An antibody Fv against a nuclear transport factor 2 family protein

The starting design is an antibody Fv that lies across helices, loops and short stretches of strand on a nuclear transport factor 2 family protein. All structures and binding outcomes here are computed, and none has been measured by experiment.

Target: MSEQNVQLFQKAYDAFNRRDVEANLALMDDDVEGVPRVAAIESSYHGHEGTRRWWKDLLDAFPDMTAEVGEVRELGDVTVGAVHLRGRGAGSDIPSDQRVWQVCRWRHGKCIWWGIFDAQDEALKAVGLGE

Starting design: VH: EVQLLQSGAELVRPGALVKLSCKASGFNLTIYQIHWVKQRPEQGLEWFGWILARVEFTIYDPKFQGKASITADTSSNTAYLQLSSLTSEDTAVYYCAGDNLKLHALDYWGQGTSVTVSS VL: DVLMTQTPLSLPVSLGDQASISCRSSQSLLHSNGNNYLEWYLQKPGQSPKLLIYKASNRASGVPDRFSGSGSGTDFTLKISRVEAEDLGVYYCFQSNSDPDTFGGGTKLEIK

The predicted pose of the binder on its target:
Amino acid sequence: MSEQNVQLFQKAYDAFNRRDVEANLALMDDDVEGVPRVAAIESSYHGHEGTRRWWKDLLDAFPDMTAEVGEVRELGDVTVGAVHLRGRGAGSDIPSDQRVWQVCRWRHGKCIWWGIFDAQDEALKAVGLGE
Amino acid sequence: EVQLLQSGAELVRPGALVKLSCKASGFNLTIYQIHWVKQRPEQGLEWFGWILARVEFTIYDPKFQGKASITADTSSNTAYLQLSSLTSEDTAVYYCAGDNLKLHALDYWGQGTSVTVSS
Amino acid sequence: DVLMTQTPLSLPVSLGDQASISCRSSQSLLHSNGNNYLEWYLQKPGQSPKLLIYKASNRASGVPDRFSGSGSGTDFTLKISRVEAEDLGVYYCFQSNSDPDTFGGGTKLEIK
């Protein structure tokens, strides 16, 4: 199997776990669109400015958030990765422990679209790979 | 203003190794994709590969894997192309080029470095 | 690998003529995001290549409006409405839709 986009998926989360936003932006298209389902203030985040705002929104809510990447499948120009998110709510100190599926569509080493879903079948349907 | 400034001409012997440089100025190498392109005398352009320097990720044309090694040094804002086991087929001009995030195309080109492999 | 085939290999013209250069790819260059990742470059003698057209039909900054690109999928065309002396050189199409990126073989635009 080609593992190019799987490696890039892992590198994006490695950057997140070390809080290196510039390394993450190096993997984001200038016109990337992101659609999170966790700790979001906006329904979607656009471009590098949007990516920085996504990081701020997420880390304001869960300052100690970490991500453990599980299985990542590459289907054409799309990766679907299982991710285990752990953190504590800011101010509340209530633990959050979630399994999510992130879909990334890649072009030429850059993510052009991503979505985070709480079910694998929803992730696959979002990119036309369901059923 | 964006510039890619390449190292000077090389005259080398067969079997040798050469390392060409491409220094970026006017932009941050960490967010651009740097490509390397070969042009033999009176022939067309051949793409070698690209690098994303910040994440140390490189893609090669399989034909040149083993011949070419693409690296970068973000502290000096410089990308490199190393060519090994040189033969007369490696006599060419080598260009670096930058992929613009907004255009998704190679809109910045270095001036080229001439490599001559003489027996 | 995506094979890029340019025709003609040589295109002799008189100044003021219309010129048309064809590029055909062995695979579709239409990405799932709706863009065709096909570029056109001009290389004048002794110079580095210069970007003319990106995403099949968009002119790069500073490129005169006599240049136009068209096409989708596997068939693409570069047109020059009235050739000027500064337009002479070798034109390359280039795909960046799938790795490895590939150039066409080139079309030399030259005086009749």

Numbering is sequential along each chain and follows no antibody scheme. Binder residues are marked VH or VL, and all others belong to the target.

CDR-H2 covers the helical part of the site. VH Phe57 rests against Gln4, Gln7, Leu8 and Lys11, VH Val55 sits among Lys11, Ala23 and Leu27, and VH Arg54 forms a salt bridge with Asp20. Nearby, target His108 is surrounded by VH Gln33, VH Trp50, VH Asp99 and VL Asp101, while its neighbour Arg107 meets VL His31, VL Tyr37 and VL Ser96. CDR-H3 reaches an acidic target loop at Asp29 and Asp30. This design is the initial reference, the design against which a variant is judged.

The mutation VH Q33P is predicted to weaken binding greatly. The glutamine hydrogen bonds to the backbone and side chain of target His108, whereas the proline variant cannot be placed reliably on the target. Proline has no amide side chain to make these bonds and may also distort CDR-H1. The glutamine stays.

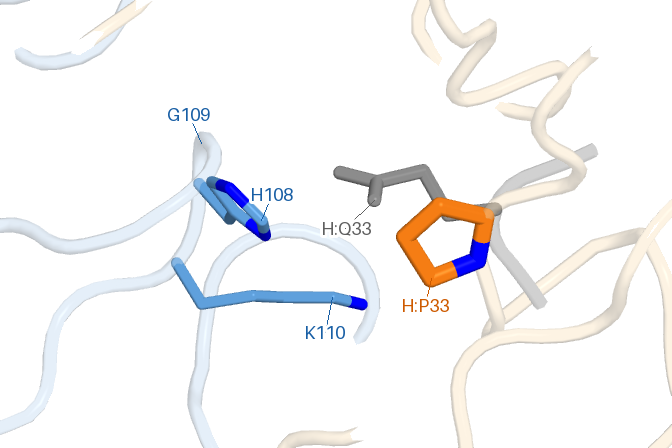
VH Q33P beside target His108, Gly109 and Lys110, with the old side chain gray, the new one orange and target residues blue. In every panel, a dashed line is a polar contact in that particular model; the text counts only contacts that most of the models share.

Combining VH L101Y with VH H104N gives a better predicted binder. The tyrosine keeps the leucine's contact with Asp30 and extends to His48. The asparagine only grazes Asp29 and Arg107, where the histidine packs against Asp29 and hydrogen bonds to it, and VL Ser32 loses its bond to Asp77. The wider reach of the aromatic ring may outweigh these losses, although neither mutation is tested alone. Both enter the reference.

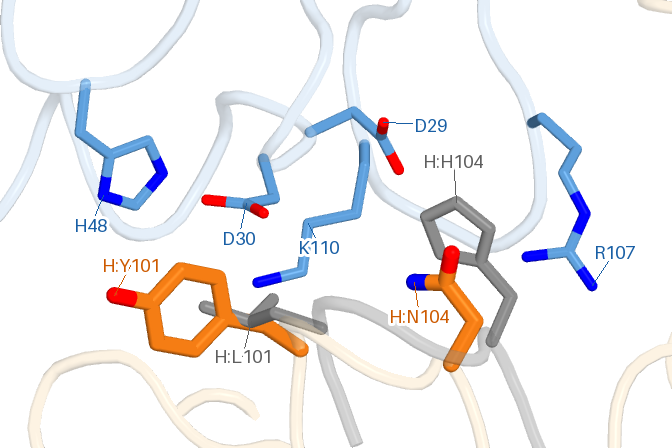
VH L101Y and VH H104N with target Asp29, Asp30, His48, Arg107 and Lys110.

A variant carrying VH R54K and VH Y101R is expected to be a much weaker binder. In the reference, VH Arg54 pairs with Asp20 and leans on Ala23, and VH Tyr101 spans Asp30 and His48. With both replaced, no dependable binding arrangement emerges. Lysine keeps the charge but lacks the broad guanidinium group, and arginine lacks the tyrosine's ring, so either could be responsible. Neither is kept.

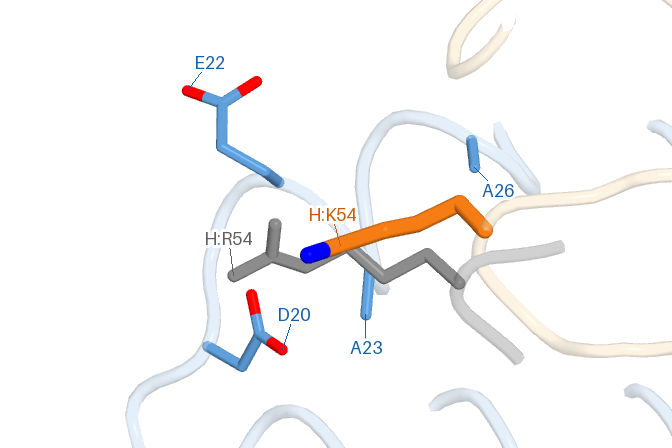
VH R54K with target Asp20, Glu22, Ala23 and Ala26.

VL Y37R makes a far poorer predicted binder. The tyrosine lies against target Arg107, and after the mutation the position of the Fv becomes uncertain. An aromatic ring is a good partner for arginine, whereas another arginine probably brings repulsion. The reference keeps its tyrosine.

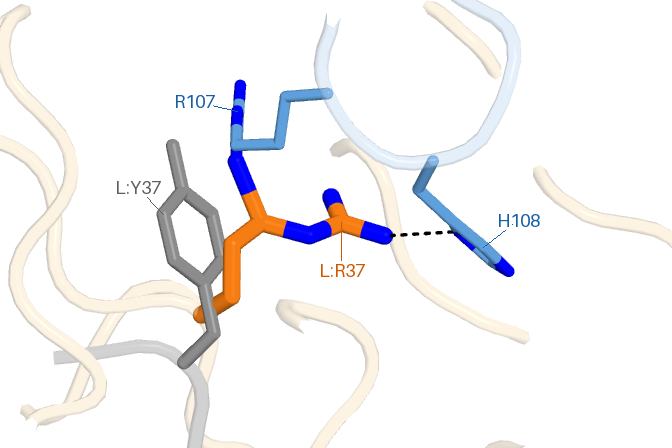
VL Y37R with target Arg107 and His108.

In CDR-L3, VL S96T is predicted to strengthen binding. In the current reference, the serine touches His108 and hydrogen bonds to Arg107 only through its backbone. Threonine preserves these contacts and adds a side-chain bond to Arg107. Its branched side chain may help orient the hydroxyl in this setting, although serine makes such a bond in the starting design. This variant becomes the reference.

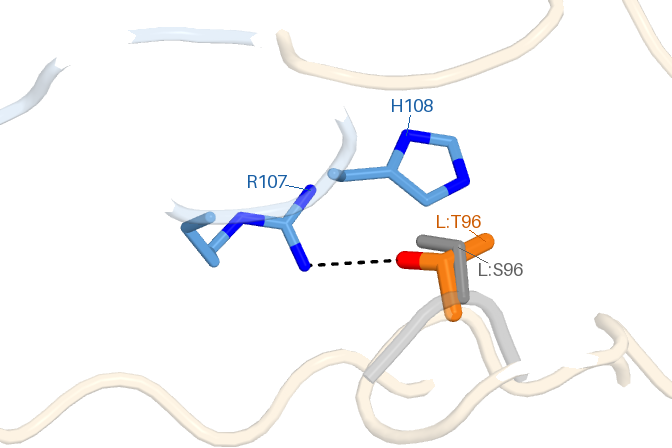
VL S96T with target Arg107 and His108.

Together, VH W50T and VH R54F are predicted to weaken binding sharply. The tryptophan covers His108 and Gly109, the arginine holds Asp20, and the variant has no well-defined placement. Threonine offers much less surface and phenylalanine cannot form a salt bridge, so separate parts of the interface may suffer at once. The pair is discarded.

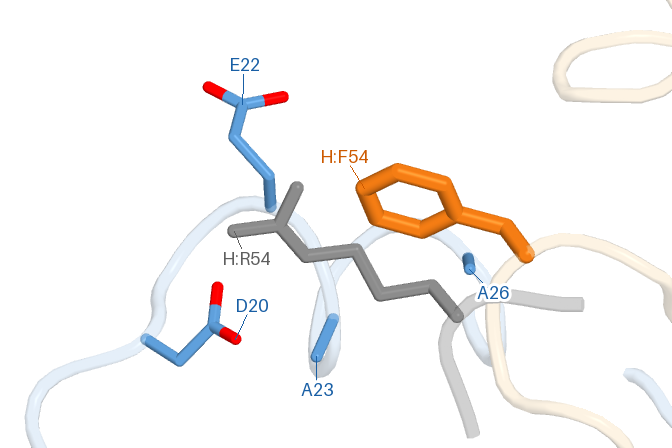
VH R54F with target Asp20, Glu22, Ala23 and Ala26.

With VH V55A, the Fv is expected to be a far weaker binder. Valine fits against Lys11, Ala23 and Leu27, and its backbone hydrogen bonds to Lys11. Alanine scarcely reaches Lys11 and Leu27, and the backbone bond is gone. The valine's methyl groups appear to fill a largely nonpolar space among the helices and thereby seat the loop, and this residue is retained.

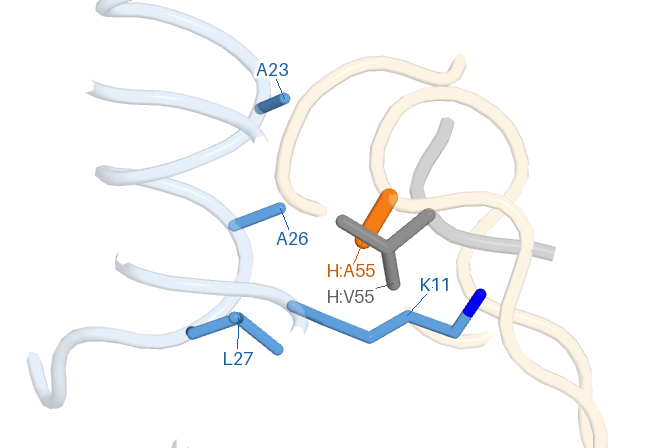
VH V55A with target Lys11, Ala23, Ala26 and Leu27.

The VL T96R variant is a much poorer predicted binder. The backbone bond to Arg107 and the contact with His108 survive, but the hydroxyl's hydrogen bond gives way to a positive charge close to Arg107. Elsewhere, VH Ile31 loses its backbone bond to Lys110 and VH Lys102 its salt bridge with Asp30. Repulsion is the likely cause, and new contacts from VH Asn104 to Arg107 and from VL His31 to Asp77 do not compensate. Threonine remains.

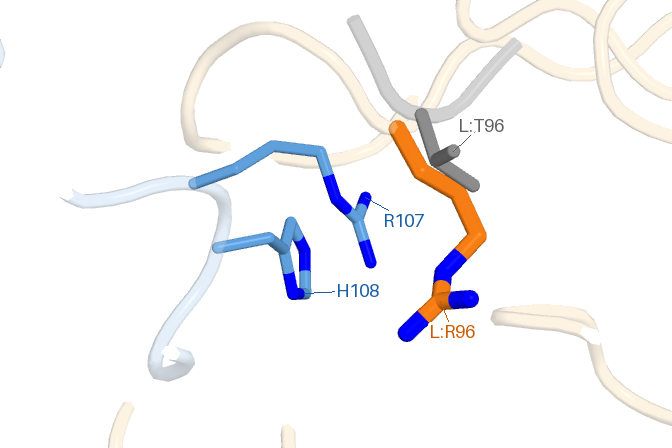
VL T96R with target Arg107 and His108.

The mutation VL D101Y is predicted to weaken binding severely. The aspartate sits against His108 and hydrogen bonds to it, but with tyrosine the complex cannot be modelled with confidence. A short carboxylate suits a histidine partner, and a large ring here may crowd it. The reference is unchanged.

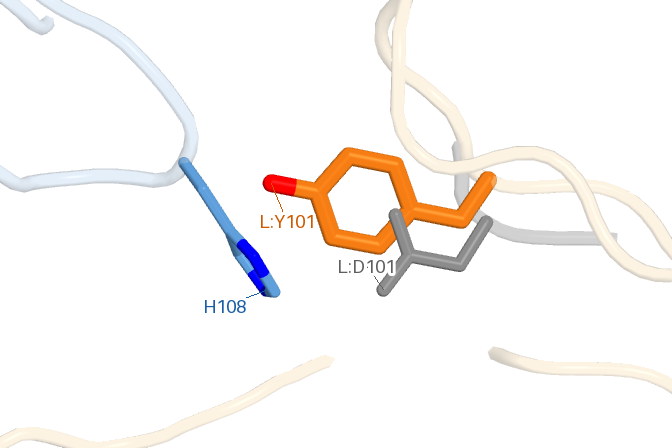
VL D101Y with target His108.

On its own, VH R54F gives a far poorer predicted binder and is set aside. It removes the side chain that pairs with Asp20 and touches Ala23, and the Fv finds no convincing fit. This mutation is therefore enough to do great harm, probably through loss of the salt bridge. The separate effect of VH W50T remains unknown.

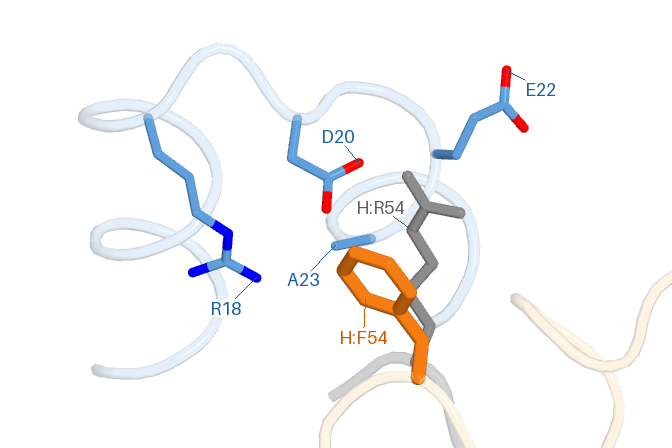
VH R54F, laid onto the earlier design's pose, with target Arg18, Asp20, Glu22 and Ala23.

The variant with VL D99Y is expected to be a stronger binder. The aspartate only brushes Gln4 and His108, whereas the tyrosine settles against His108. In the other chain, VH Asp99 gains a salt bridge with Lys110, while VH Ile31 lets go of Ala26 and Lys110 and VH Lys102 loses its salt bridge with Asp30. Packing of the ring on the histidine plausibly helps, though these distant shifts may also matter. The mutation joins the reference.

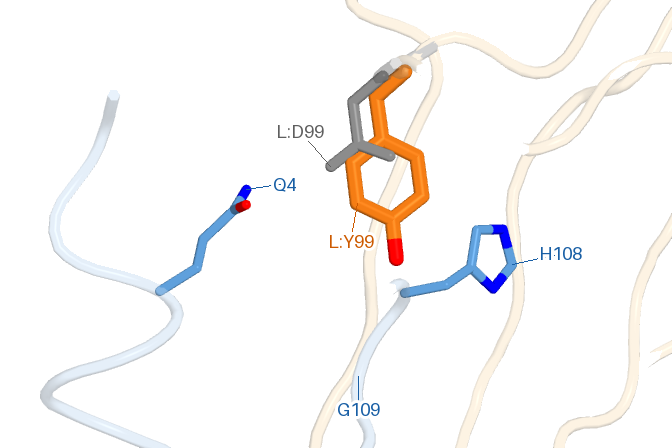
VL D99Y with target Gln4, His108 and Gly109.

Pairing VH I31P with VL Y99F is predicted to weaken binding. VH Ile31 makes only marginal contact with Glu22 and Ala26, and the proline is similarly marginal at Ala26. The phenylalanine leaves His108 and just skims Gln4. The salt bridge from VH Asp99 to Lys110 disappears, though that from VH Lys102 to Asp30 returns. The tyrosine hydroxyl may help position its ring, but the proline's effect cannot be separated out. Neither mutation is carried forward.

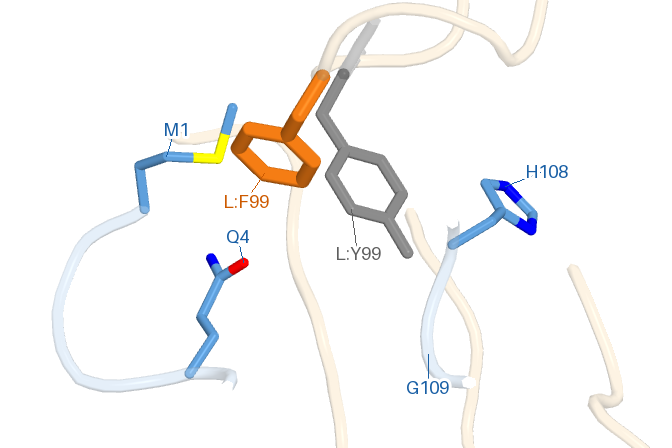
VL Y99F with target Met1, Gln4, His108 and Gly109.

VL Y99N alone yields a poorer predicted binder. Asparagine makes no lasting contact with the target, and VH Asp99 again loses Lys110. New packing by VH Ile31 on Leu25 and Ala26, and by VL Thr96 on His108, does not make up the difference. The side chain seems too short to replace the tyrosine, which stays.

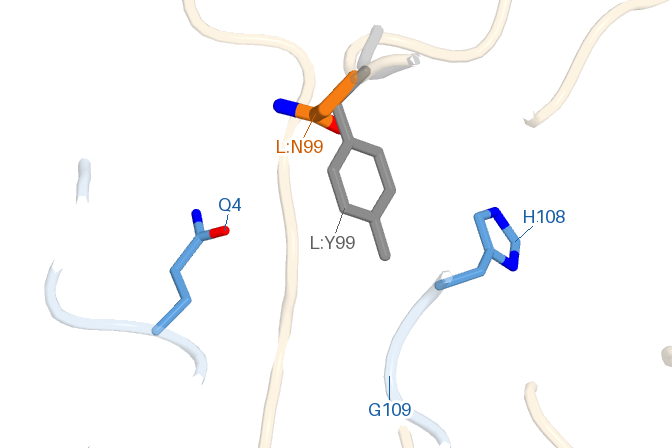
VL Y99N with target Gln4, His108 and Gly109.

An Fv with VH I59L and VL Y99P is expected to be a weaker binder. Leucine touches Gln4 as isoleucine does, while the proline contacts Met1 in place of His108, and VL Thr96 picks up contact with that histidine. Loss of the tyrosine ring is a plausible explanation, consistent with the other replacements there, but the leucine may contribute. The reference holds.

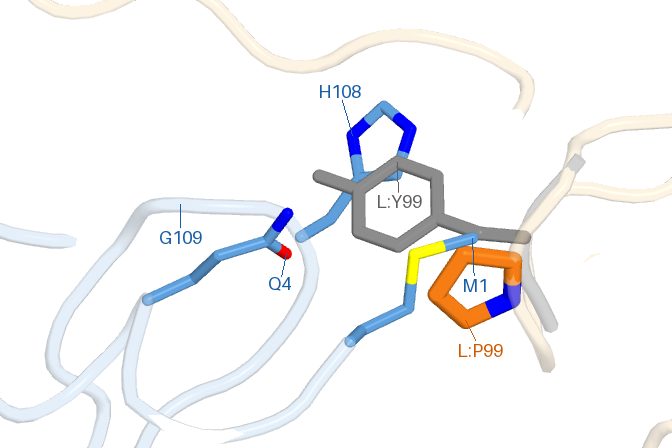
VL Y99P with target Met1, Gln4, His108 and Gly109.

VH F57E together with VL Y37Q produces a much poorer predicted binder. Glutamate keeps contact with Leu8 and forms a salt bridge with Lys11, but gives up the ring's packing on Gln4, Gln7 and Lys11. The new glutamine still lies against Arg107 and adds a hydrogen bond to it, and VL His31 and VL Ser32 gain bonds to Asp77. Polar groups must shed water to make such bonds, which may be why they fail to repay the lost aromatic surface. The cost cannot be assigned to either mutation, and both are dropped.

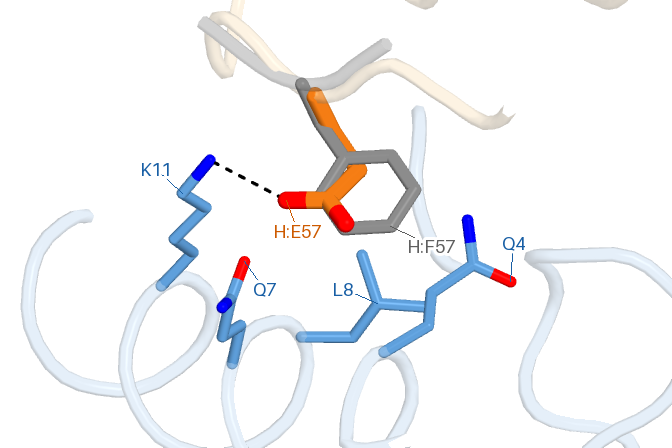
VH F57E with target Gln4, Gln7, Leu8 and Lys11.

The reversion VL T96S leaves predicted binding about the same. Serine now makes the same backbone and side-chain bonds to Arg107 as threonine, and VH Lys102 regains its salt bridge with Asp30. In this background the hydroxyl appears to matter more than the methyl group. The reference keeps threonine.

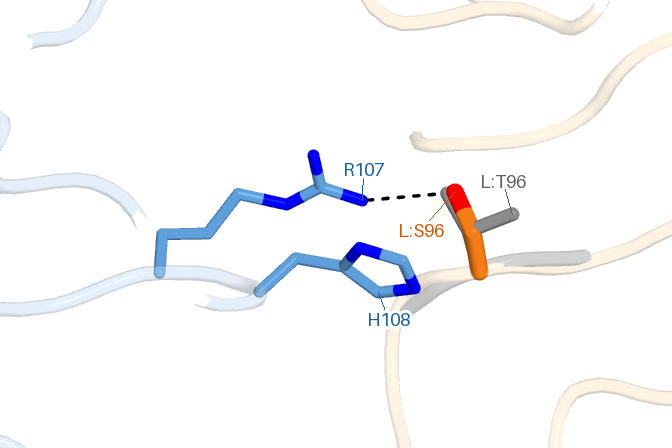
VL T96S with target Arg107 and His108.

The best design overall carries VH L101Y, VH H104N, VL S96T and VL D99Y. It is a far better predicted binder than the starting design, and its interface is modelled with confidence.

Final design: VH: EVQLLQSGAELVRPGALVKLSCKASGFNLTIYQIHWVKQRPEQGLEWFGWILARVEFTIYDPKFQGKASITADTSSNTAYLQLSSLTSEDTAVYYCAGDNYKLNALDYWGQGTSVTVSS VL: DVLMTQTPLSLPVSLGDQASISCRSSQSLLHSNGNNYLEWYLQKPGQSPKLLIYKASNRASGVPDRFSGSGSGTDFTLKISRVEAEDLGVYYCFQTNSYPDTFGGGTKLEIK

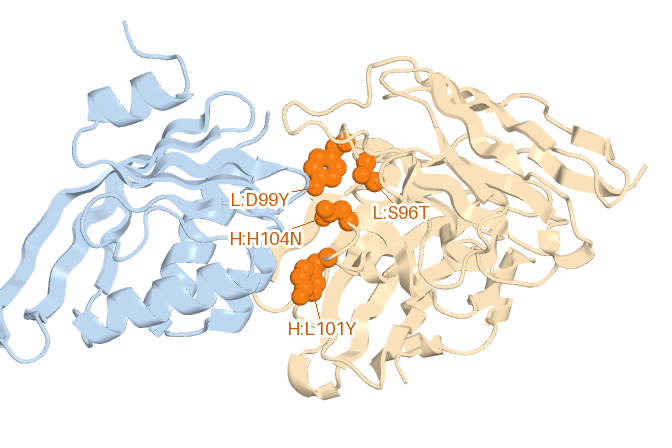
The whole final complex, with the target pale blue, the binder pale orange and the side chains that differ from the start as orange spheres.

On this target, the predictions favor a binder that closely surrounds Arg107 and His108. For His108, that means hydrogen-bonding side chains at VH Gln33 and VL Asp101, with aromatic packing from VL Tyr99 and probably VH Trp50. For Arg107, it means the ring of VL Tyr37 and a small hydroxyl residue, threonine or serine, at VL position 96. On the helical side, they favor the branched nonpolar VH Val55, the salt bridge from VH Arg54 to Asp20 and, less certainly, the broad ring of VH Phe57. At the acidic loop, VH Tyr101 and VH Asn104 are favored as a pair, with the asparagine bonded to Asp29 in the final model. The changes to avoid are positive charge beside Arg107, proline or a bulky ring in place of the polar partners of His108, a smaller side chain at VH position 55, and the exchange of aromatic packing for polar contacts.